An arginine on one helix of our target offered a binder several options at once: a positive charge, hydrogen-bond donors and a long stem to lean against. The target was the YdaS antitoxin of the Pseudomonas YdaST toxin-antitoxin system, and the binder was a nanobody. Every structure and binding effect here was computed rather than measured, so any of them may be mistaken.

The target sequence was: MTFDEALKHFGSGKAIGDALGVSTSRVSQCRSSGGFSYPMQCVLEKESGGRLVASRQDVPSAESVKGAVG

The starting nanobody was: QVQLQESGGGLVQAGGSLRLSCAASGRTSSIALMGWFRQAPGKEREFVAAVRLDSGRTYNADSVKGRFTISRDNAKNTVSLQMNSLKPEDTAVYYCAALEGDFGDDDDYDYWGQGTQVTVSS

Predicted complex (target, then binder):
């Protein structure tokens, strides 16, 4: 999912943060970086009941993912 | 910086059980979520399970629901994946992952372990 898709579904940066267990500052960093990491997207998919879908195409550039590139 | 160390991988027969563990060290107080991903040969890495460290809420991929259980240690720096009713299609390298919840000045988030091989023979 894209950041804008998650924002539409959850309604606010705070609601996204609550779904991930992260701060609103962290959510803002995700927006600035071009979206969510794949682990984050997987959690958001589950929190949305499958209404949002995790997609590797929506993961920011490979340098944003620490360790192995997935 | 956070370091993740997996253990518990190995060879097991179909229908068997295996328990993976992941220990986090370093700046662990900022970790919001820990989980497991797996990658089979020729496939992309896929989500297996995750647990929130603030609440203990768990998430499972549909493919492992009812067979795998993620849990956290009382210390909150260790997570485990109990894998029951293992199938040959569960064969993969299993990776521990951690997500930072708050602080951004160090620029490090989405930490990964080295991976541990799980092989399920028929």
């Amino acid at each position: 999912m894209t950041f804008d898709e998650a924002l539409k579904h959850f309604g606010s940066g705070k609601a996204i943060g609550d779904a991930l267990g992260v701060s609103t500052s962290r959510v803002s960093q995700c927006r600035s970086s071009g979206g969510f990491s794949y682990p984050m997207q997987c959690v958001l998919e589950k929190e949305s009941g499958g209404r949002l879908v995790a997609s590797r195409q929506d993961v920011p550039s490979a340098e944003s993912v620490k360790g192995a590139v997935g | 910086q956070v370091q993740l160390q997996e253990s518990g991988g190995g060879l097991v027969q179909a229908g068997g059980s295996l328990r993976l563990s992941c220990a986090a060290s370093g700046r662990t107080s900022s970790i919001a979520l820990m989980g497991w991903f797996r990658q089979a040969p020729g496939k992309e890495r896929e989500f297996v399970a995750a647990v929130r460290l603030d609440s203990g809420r768990t998430y499972n991929a549909d493919s492992v629901k009812g067979r795998f259980t993620i849990s956290r240690d009382n210390a909150k720096n260790t997570v485990s994946l109990q894998m029951n009713s293992l199938k040959p299609e569960d064969t993969a390298v299993y990776y521990c992952a951690a997500l930072e919840g708050d602080f951004g000045d160090d620029d490090d988030y989405d930490y990964w372990g080295q991976g541990t091989q799980v092989t399920v023979s028929s």

With residues numbered sequentially along each chain, that arginine was Arg26, and it faced the nanobody's CDR3 loop. CDR2 lay by the target's Lys46 and Glu47, while framework aromatics covered its Tyr38, Pro39 and Cys42.

The first candidate, G101L/Y109P, was predicted to destabilize the complex severely. The binder's Gly101 had made a backbone hydrogen bond with target Ser23, and its Tyr109 had rested against Arg26. Afterwards, no reliable binding arrangement emerged. Losing glycine's flexibility or adding proline's rigidity could have distorted CDR3, but the effects could not be separated.

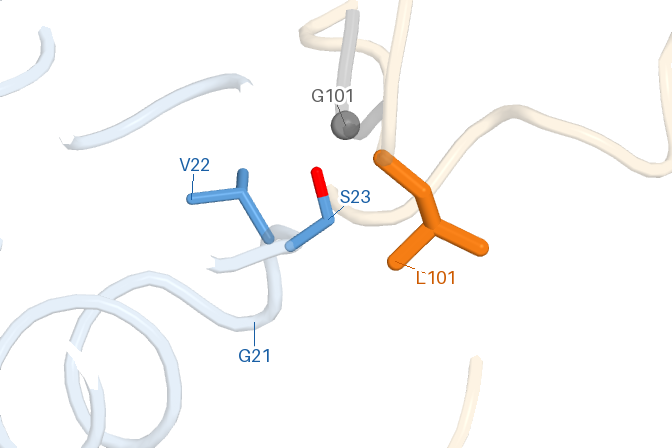
G101L is shown near target Gly21, Val22 and Ser23, with the old residue in gray, the new one in orange and the target's residues in blue. Each close-up shows one of several predicted models, with close polar atoms joined by dashes; the text goes by what most predictions agree on, which may be fewer bonds.

With Y109R alone, predicted affinity rose. The tyrosine had pressed against target Arg26, whereas the new arginine only grazed it, so the contacts did not explain the gain. This became the best design so far, and later candidates inherited Arg109.

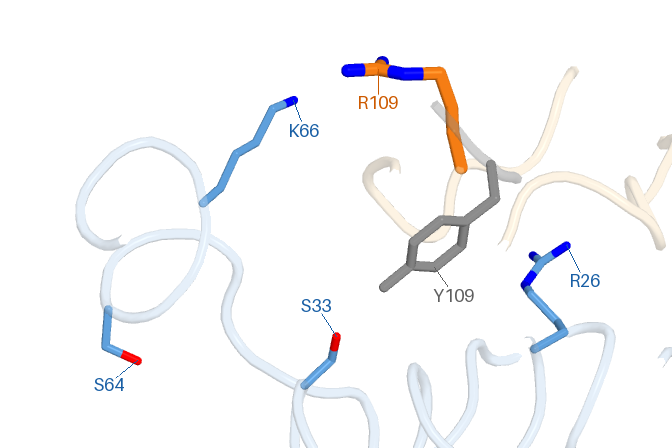
Y109R is shown with target Arg26, Ser33, Ser64 and Lys66.

D108F left predicted affinity about where it was. In CDR3, the aspartate had hardly reached target Arg26, while phenylalanine lay against both Arg26 and Ser33. Covering these polar residues apparently brought no net benefit, and Asp108 stayed.

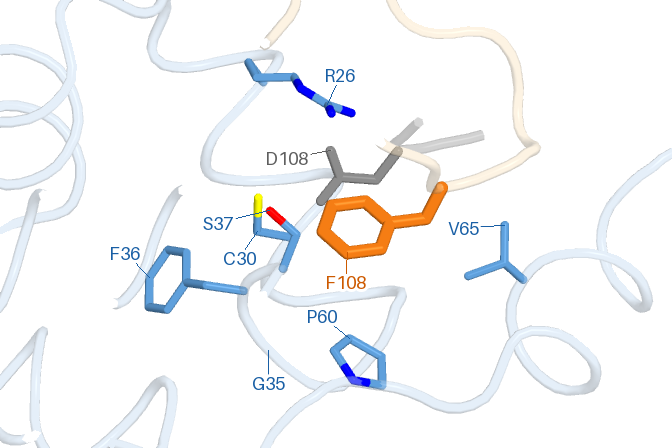
D108F is shown amid target residues including Arg26, Phe36 and Ser37.

The calculation strongly disfavored F103M/D110L. Methionine, like the phenylalanine before it, only brushed target Arg26 and Gln29. Leucine kept Asp110's contact with target Pro39 but lost its hydrogen bond to Ser37. That bond was a plausible cause, although neither CDR3 mutation was tested alone.

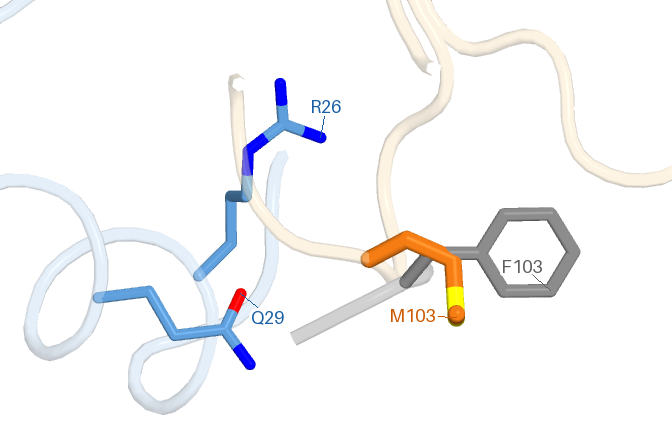
F103M is shown beside target Arg26 and Gln29.

For D108Y, the prediction was essentially unchanged. Tyrosine settled against target Arg26 and Gln29, where aspartate had made only a glancing contact with Arg26. Again an aromatic ring added contact without evident reward, and it was not retained.

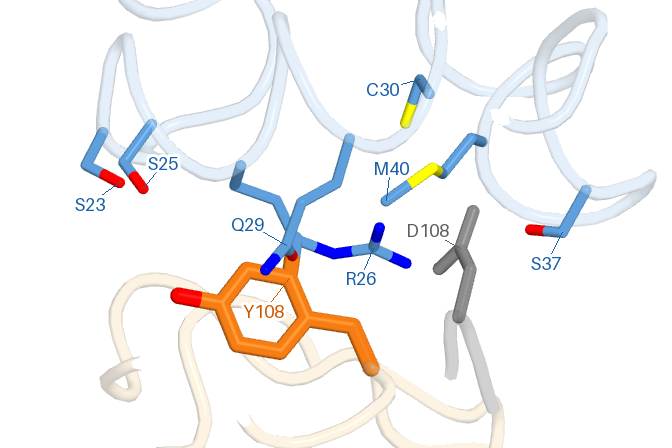
D108Y is shown among target residues including Ser25, Arg26 and Gln29.

A32T, in CDR1, was predicted to destabilize the complex. Alanine had sat at the fringe of target Gly21 and Val22, and threonine formed a hydrogen bond to the Gly21 backbone. Perhaps that bond did not repay the cost of shedding water and fitting a branched side chain. Ala32 remained.

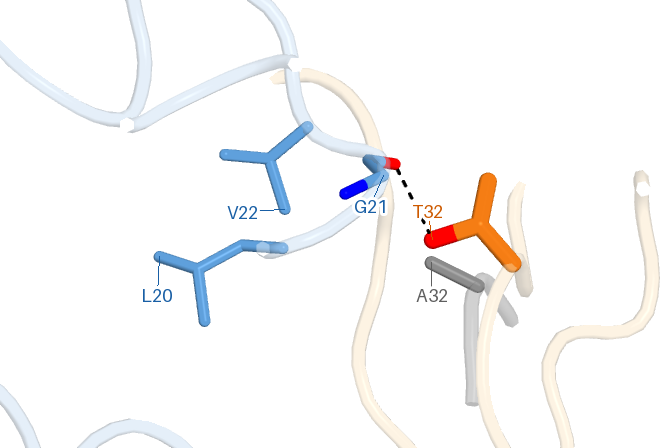
A32T is shown next to target Leu20, Gly21 and Val22.

Predicted affinity fell with E100W. Both the original CDR3 glutamate and the tryptophan merely skimmed target Val22 and Arg26, so the large ring found no new surface to grip. Removing a negative charge near Arg26 may have mattered, and the glutamate was kept.

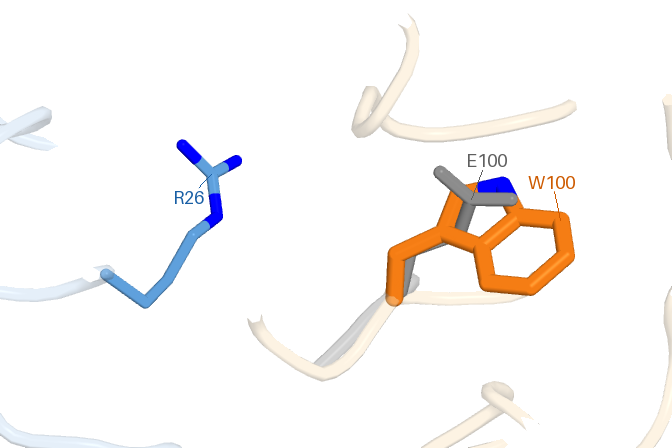
E100W is shown with target Arg26.

The calculation was indifferent to R109N. Asparagine sat more closely against target Arg26 than arginine had, and elsewhere the binder's Glu44 gained contact with target Arg56. Since a neutral amide served about as well, the earlier gain at this position probably did not require a positive charge. Arg109 stayed in place.

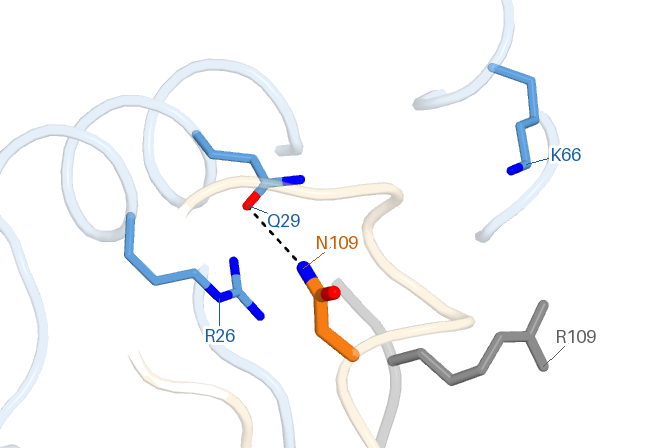
R109N is shown with target Arg26, Gln29 and Lys66.

F103K was predicted to stabilize the complex. Phenylalanine had hovered at the edge of target Arg26 and Gln29, whereas lysine lay against Ser25. A flexible chain with a charged tip may have suited this polar patch better than a hydrophobic ring. Binder Glu44 also gained contact with target Arg56, though that had happened with R109N to no advantage. Lys103 joined Arg109 in the best design so far.

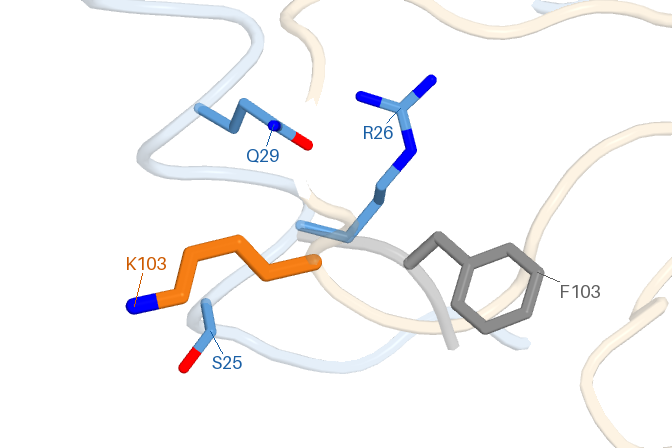
F103K is shown beside target Ser25, Arg26 and Gln29.

With Y59A/D110N, predicted affinity dropped sharply. In CDR2, Tyr59 had lain across target Val43, Lys46 and Glu47 and hydrogen-bonded to Glu47, while binder Asp110 had bonded to target Ser37. The mutant could not be placed on the target with any confidence. Alanine removed a ring and its hydroxyl, and asparagine removed a charge, so either or both could have been responsible.

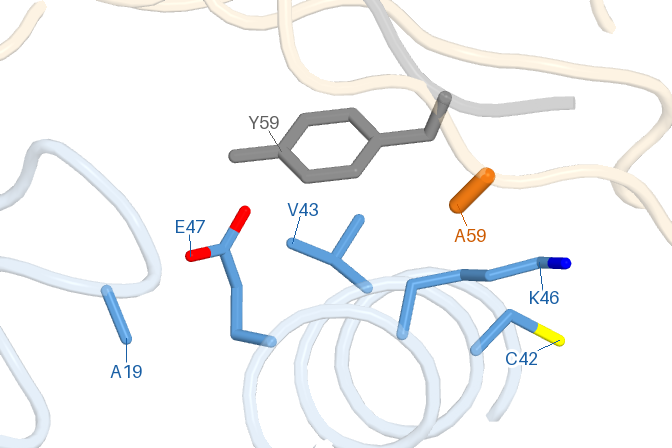
Y59A is shown facing target residues including Val43, Lys46 and Glu47.

Y59L by itself was heavily disfavored by the calculation. Leucine still touched target Val43, Lys46 and Glu47, but it had no hydroxyl to bond with Glu47. Nearby, binder Leu33 lost its contact with target Leu20. Hydrophobic bulk alone seemed a poor substitute for tyrosine, which was kept.

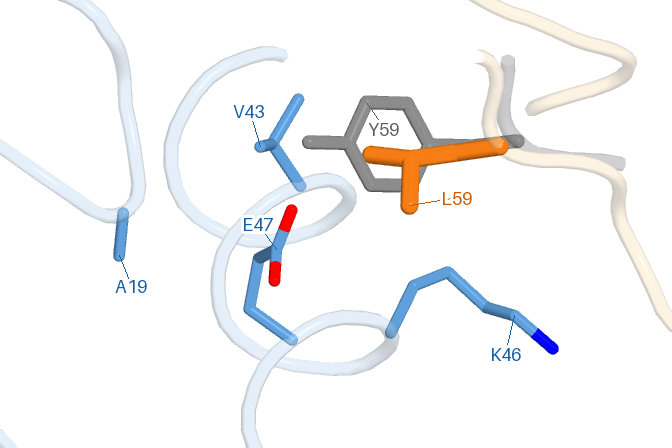
Y59L is shown with target Ala19, Val43, Lys46 and Glu47.

D108T made no appreciable difference to predicted affinity. Aspartate had been only loosely in touch with target Arg26 and Ser33, while threonine leaned on Arg26 and hydrogen-bonded to Gln29. Large rings and a small polar group had now fared alike, suggesting a tolerant position, and Asp108 again remained.

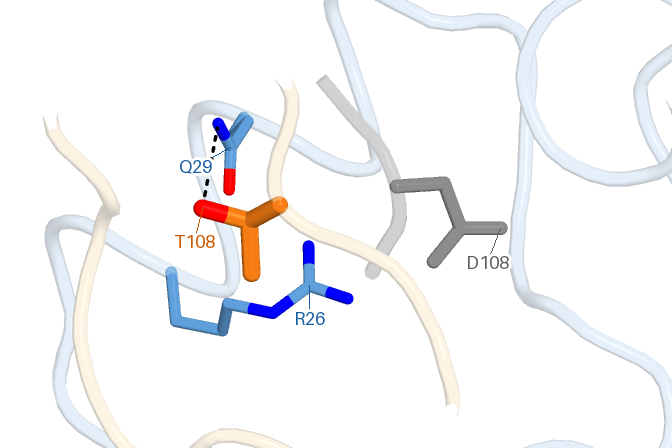
D108T is shown near target Arg26 and Gln29, with the old binder overlaid on the new pose.

The calculation favored L33V/L99F. In CDR1, the shorter valine drew back from target Leu20 and Val43, which Leu33 had contacted firmly. In CDR3, phenylalanine kept Leu99's contacts with target Pro39 and Met40 and also reached Val22 and Val43. The ring probably filled this hydrophobic patch more completely, perhaps using room that valine freed, but neither mutation could be credited alone. Both were carried into the best design so far.

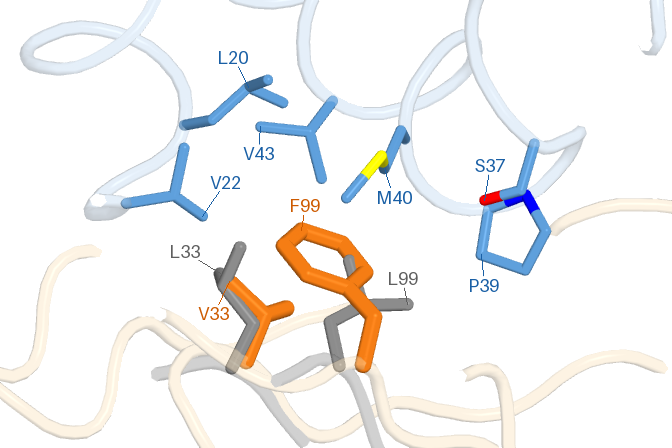
L33V/L99F is shown with target residues including Leu20, Val22, Pro39, Met40 and Val43.

G104L was neutral in the calculation. This CDR3 glycine had been just within reach of target Gln29, and leucine made no lasting contact with the target. The added side chain seemingly had nothing to bury itself against, and it was not adopted.

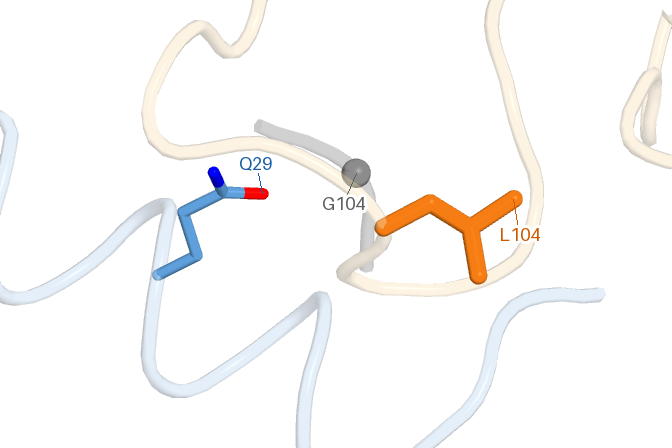
G104L is shown near target Gln29.

Y59L, now made alongside Val33 and Phe99, was predicted to destabilize the complex, though less severely than before. Leucine again preserved the contacts with target Val43, Lys46 and Glu47 and gave up the hydrogen bond to Glu47. The same loss in both backgrounds suggested that tyrosine's hydroxyl, possibly with its flat ring, mattered here. Tyr59 stayed.

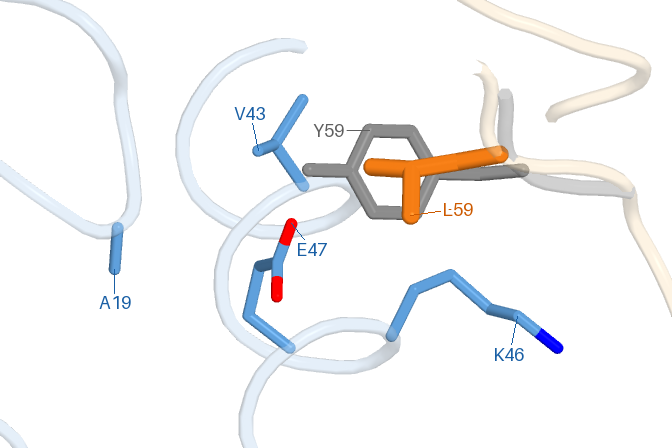
Y59L is shown in the updated binder with target Ala19, Val43, Lys46 and Glu47.

With D107E, predicted affinity held steady. Either acid at this CDR3 position made only slight contact with target Gln29. The neighboring binder Asp108 gained a salt bridge to target Arg26 and a hydrogen bond to Gln29, but such bonds may do little more than replace those made with water. Asp107 was retained.

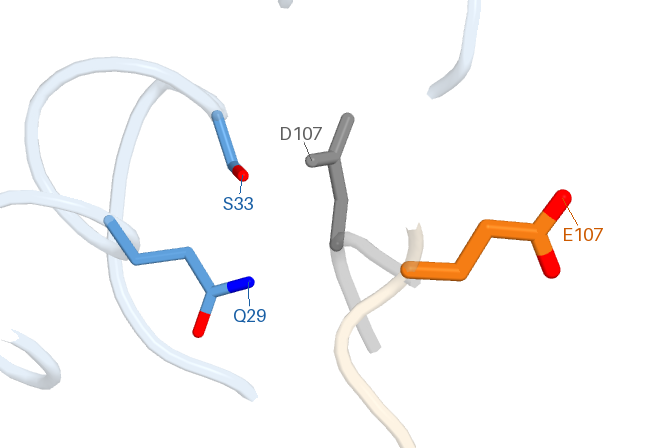
D107E is shown with target Gln29 and Ser33.

The best design overall therefore carried L33V/L99F/F103K/Y109R. Its predicted affinity was far higher than that of the starting nanobody, and its interface was modelled with confidence.

Its sequence was: QVQLQESGGGLVQAGGSLRLSCAASGRTSSIAVMGWFRQAPGKEREFVAAVRLDSGRTYNADSVKGRFTISRDNAKNTVSLQMNSLKPEDTAVYYCAAFEGDKGDDDDRDYWGQGTQVTVSS

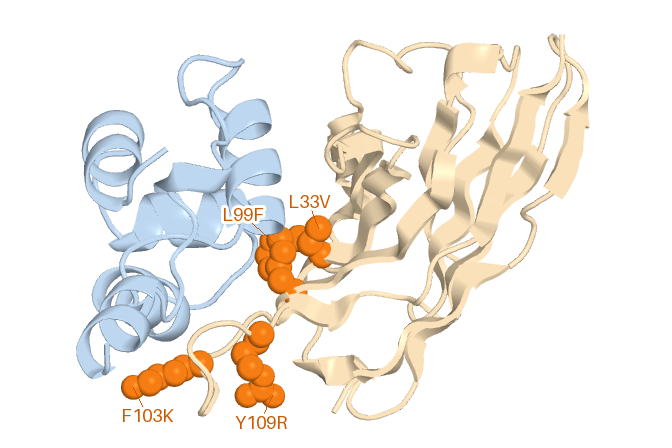
The whole final complex is shown with the target in pale blue, the binder in pale orange and the side chains that differ from the start as orange spheres.

So what did this target want? The predictions favored hydrophobic cover over its Val22, Pro39, Met40 and Val43, supplied by an aromatic Phe99 paired with a smaller Val33. The framework's Phe37, Phe47 and Trp112, never mutated, extended that cover around target Tyr38, Pro39 and Cys42. Also untested were the salt bridges from binder Glu44, Arg57 and Asp62 to target Arg56, Glu47 and Lys46, respectively.

At binder position 59, the predictions favored tyrosine, which could both lie along the target's helix and bond to Glu47. Along the polar stretch around target Ser25, Arg26 and Gln29, they favored lysine at binder position 103 and arginine or asparagine at 109. Gly101 and Asp110, bonded to target Ser23 and Ser37, looked prudent to keep, though each was changed only within a pair.

The changes to avoid were leucine at 59, threonine at 32 and tryptophan at 100, while those tried at 104, 107 and 108 offered no predicted gain. Extra contacts alone were not enough: the calculation seemed to prefer a snug fit on the hydrophobic patch, with polar side chains around its rim.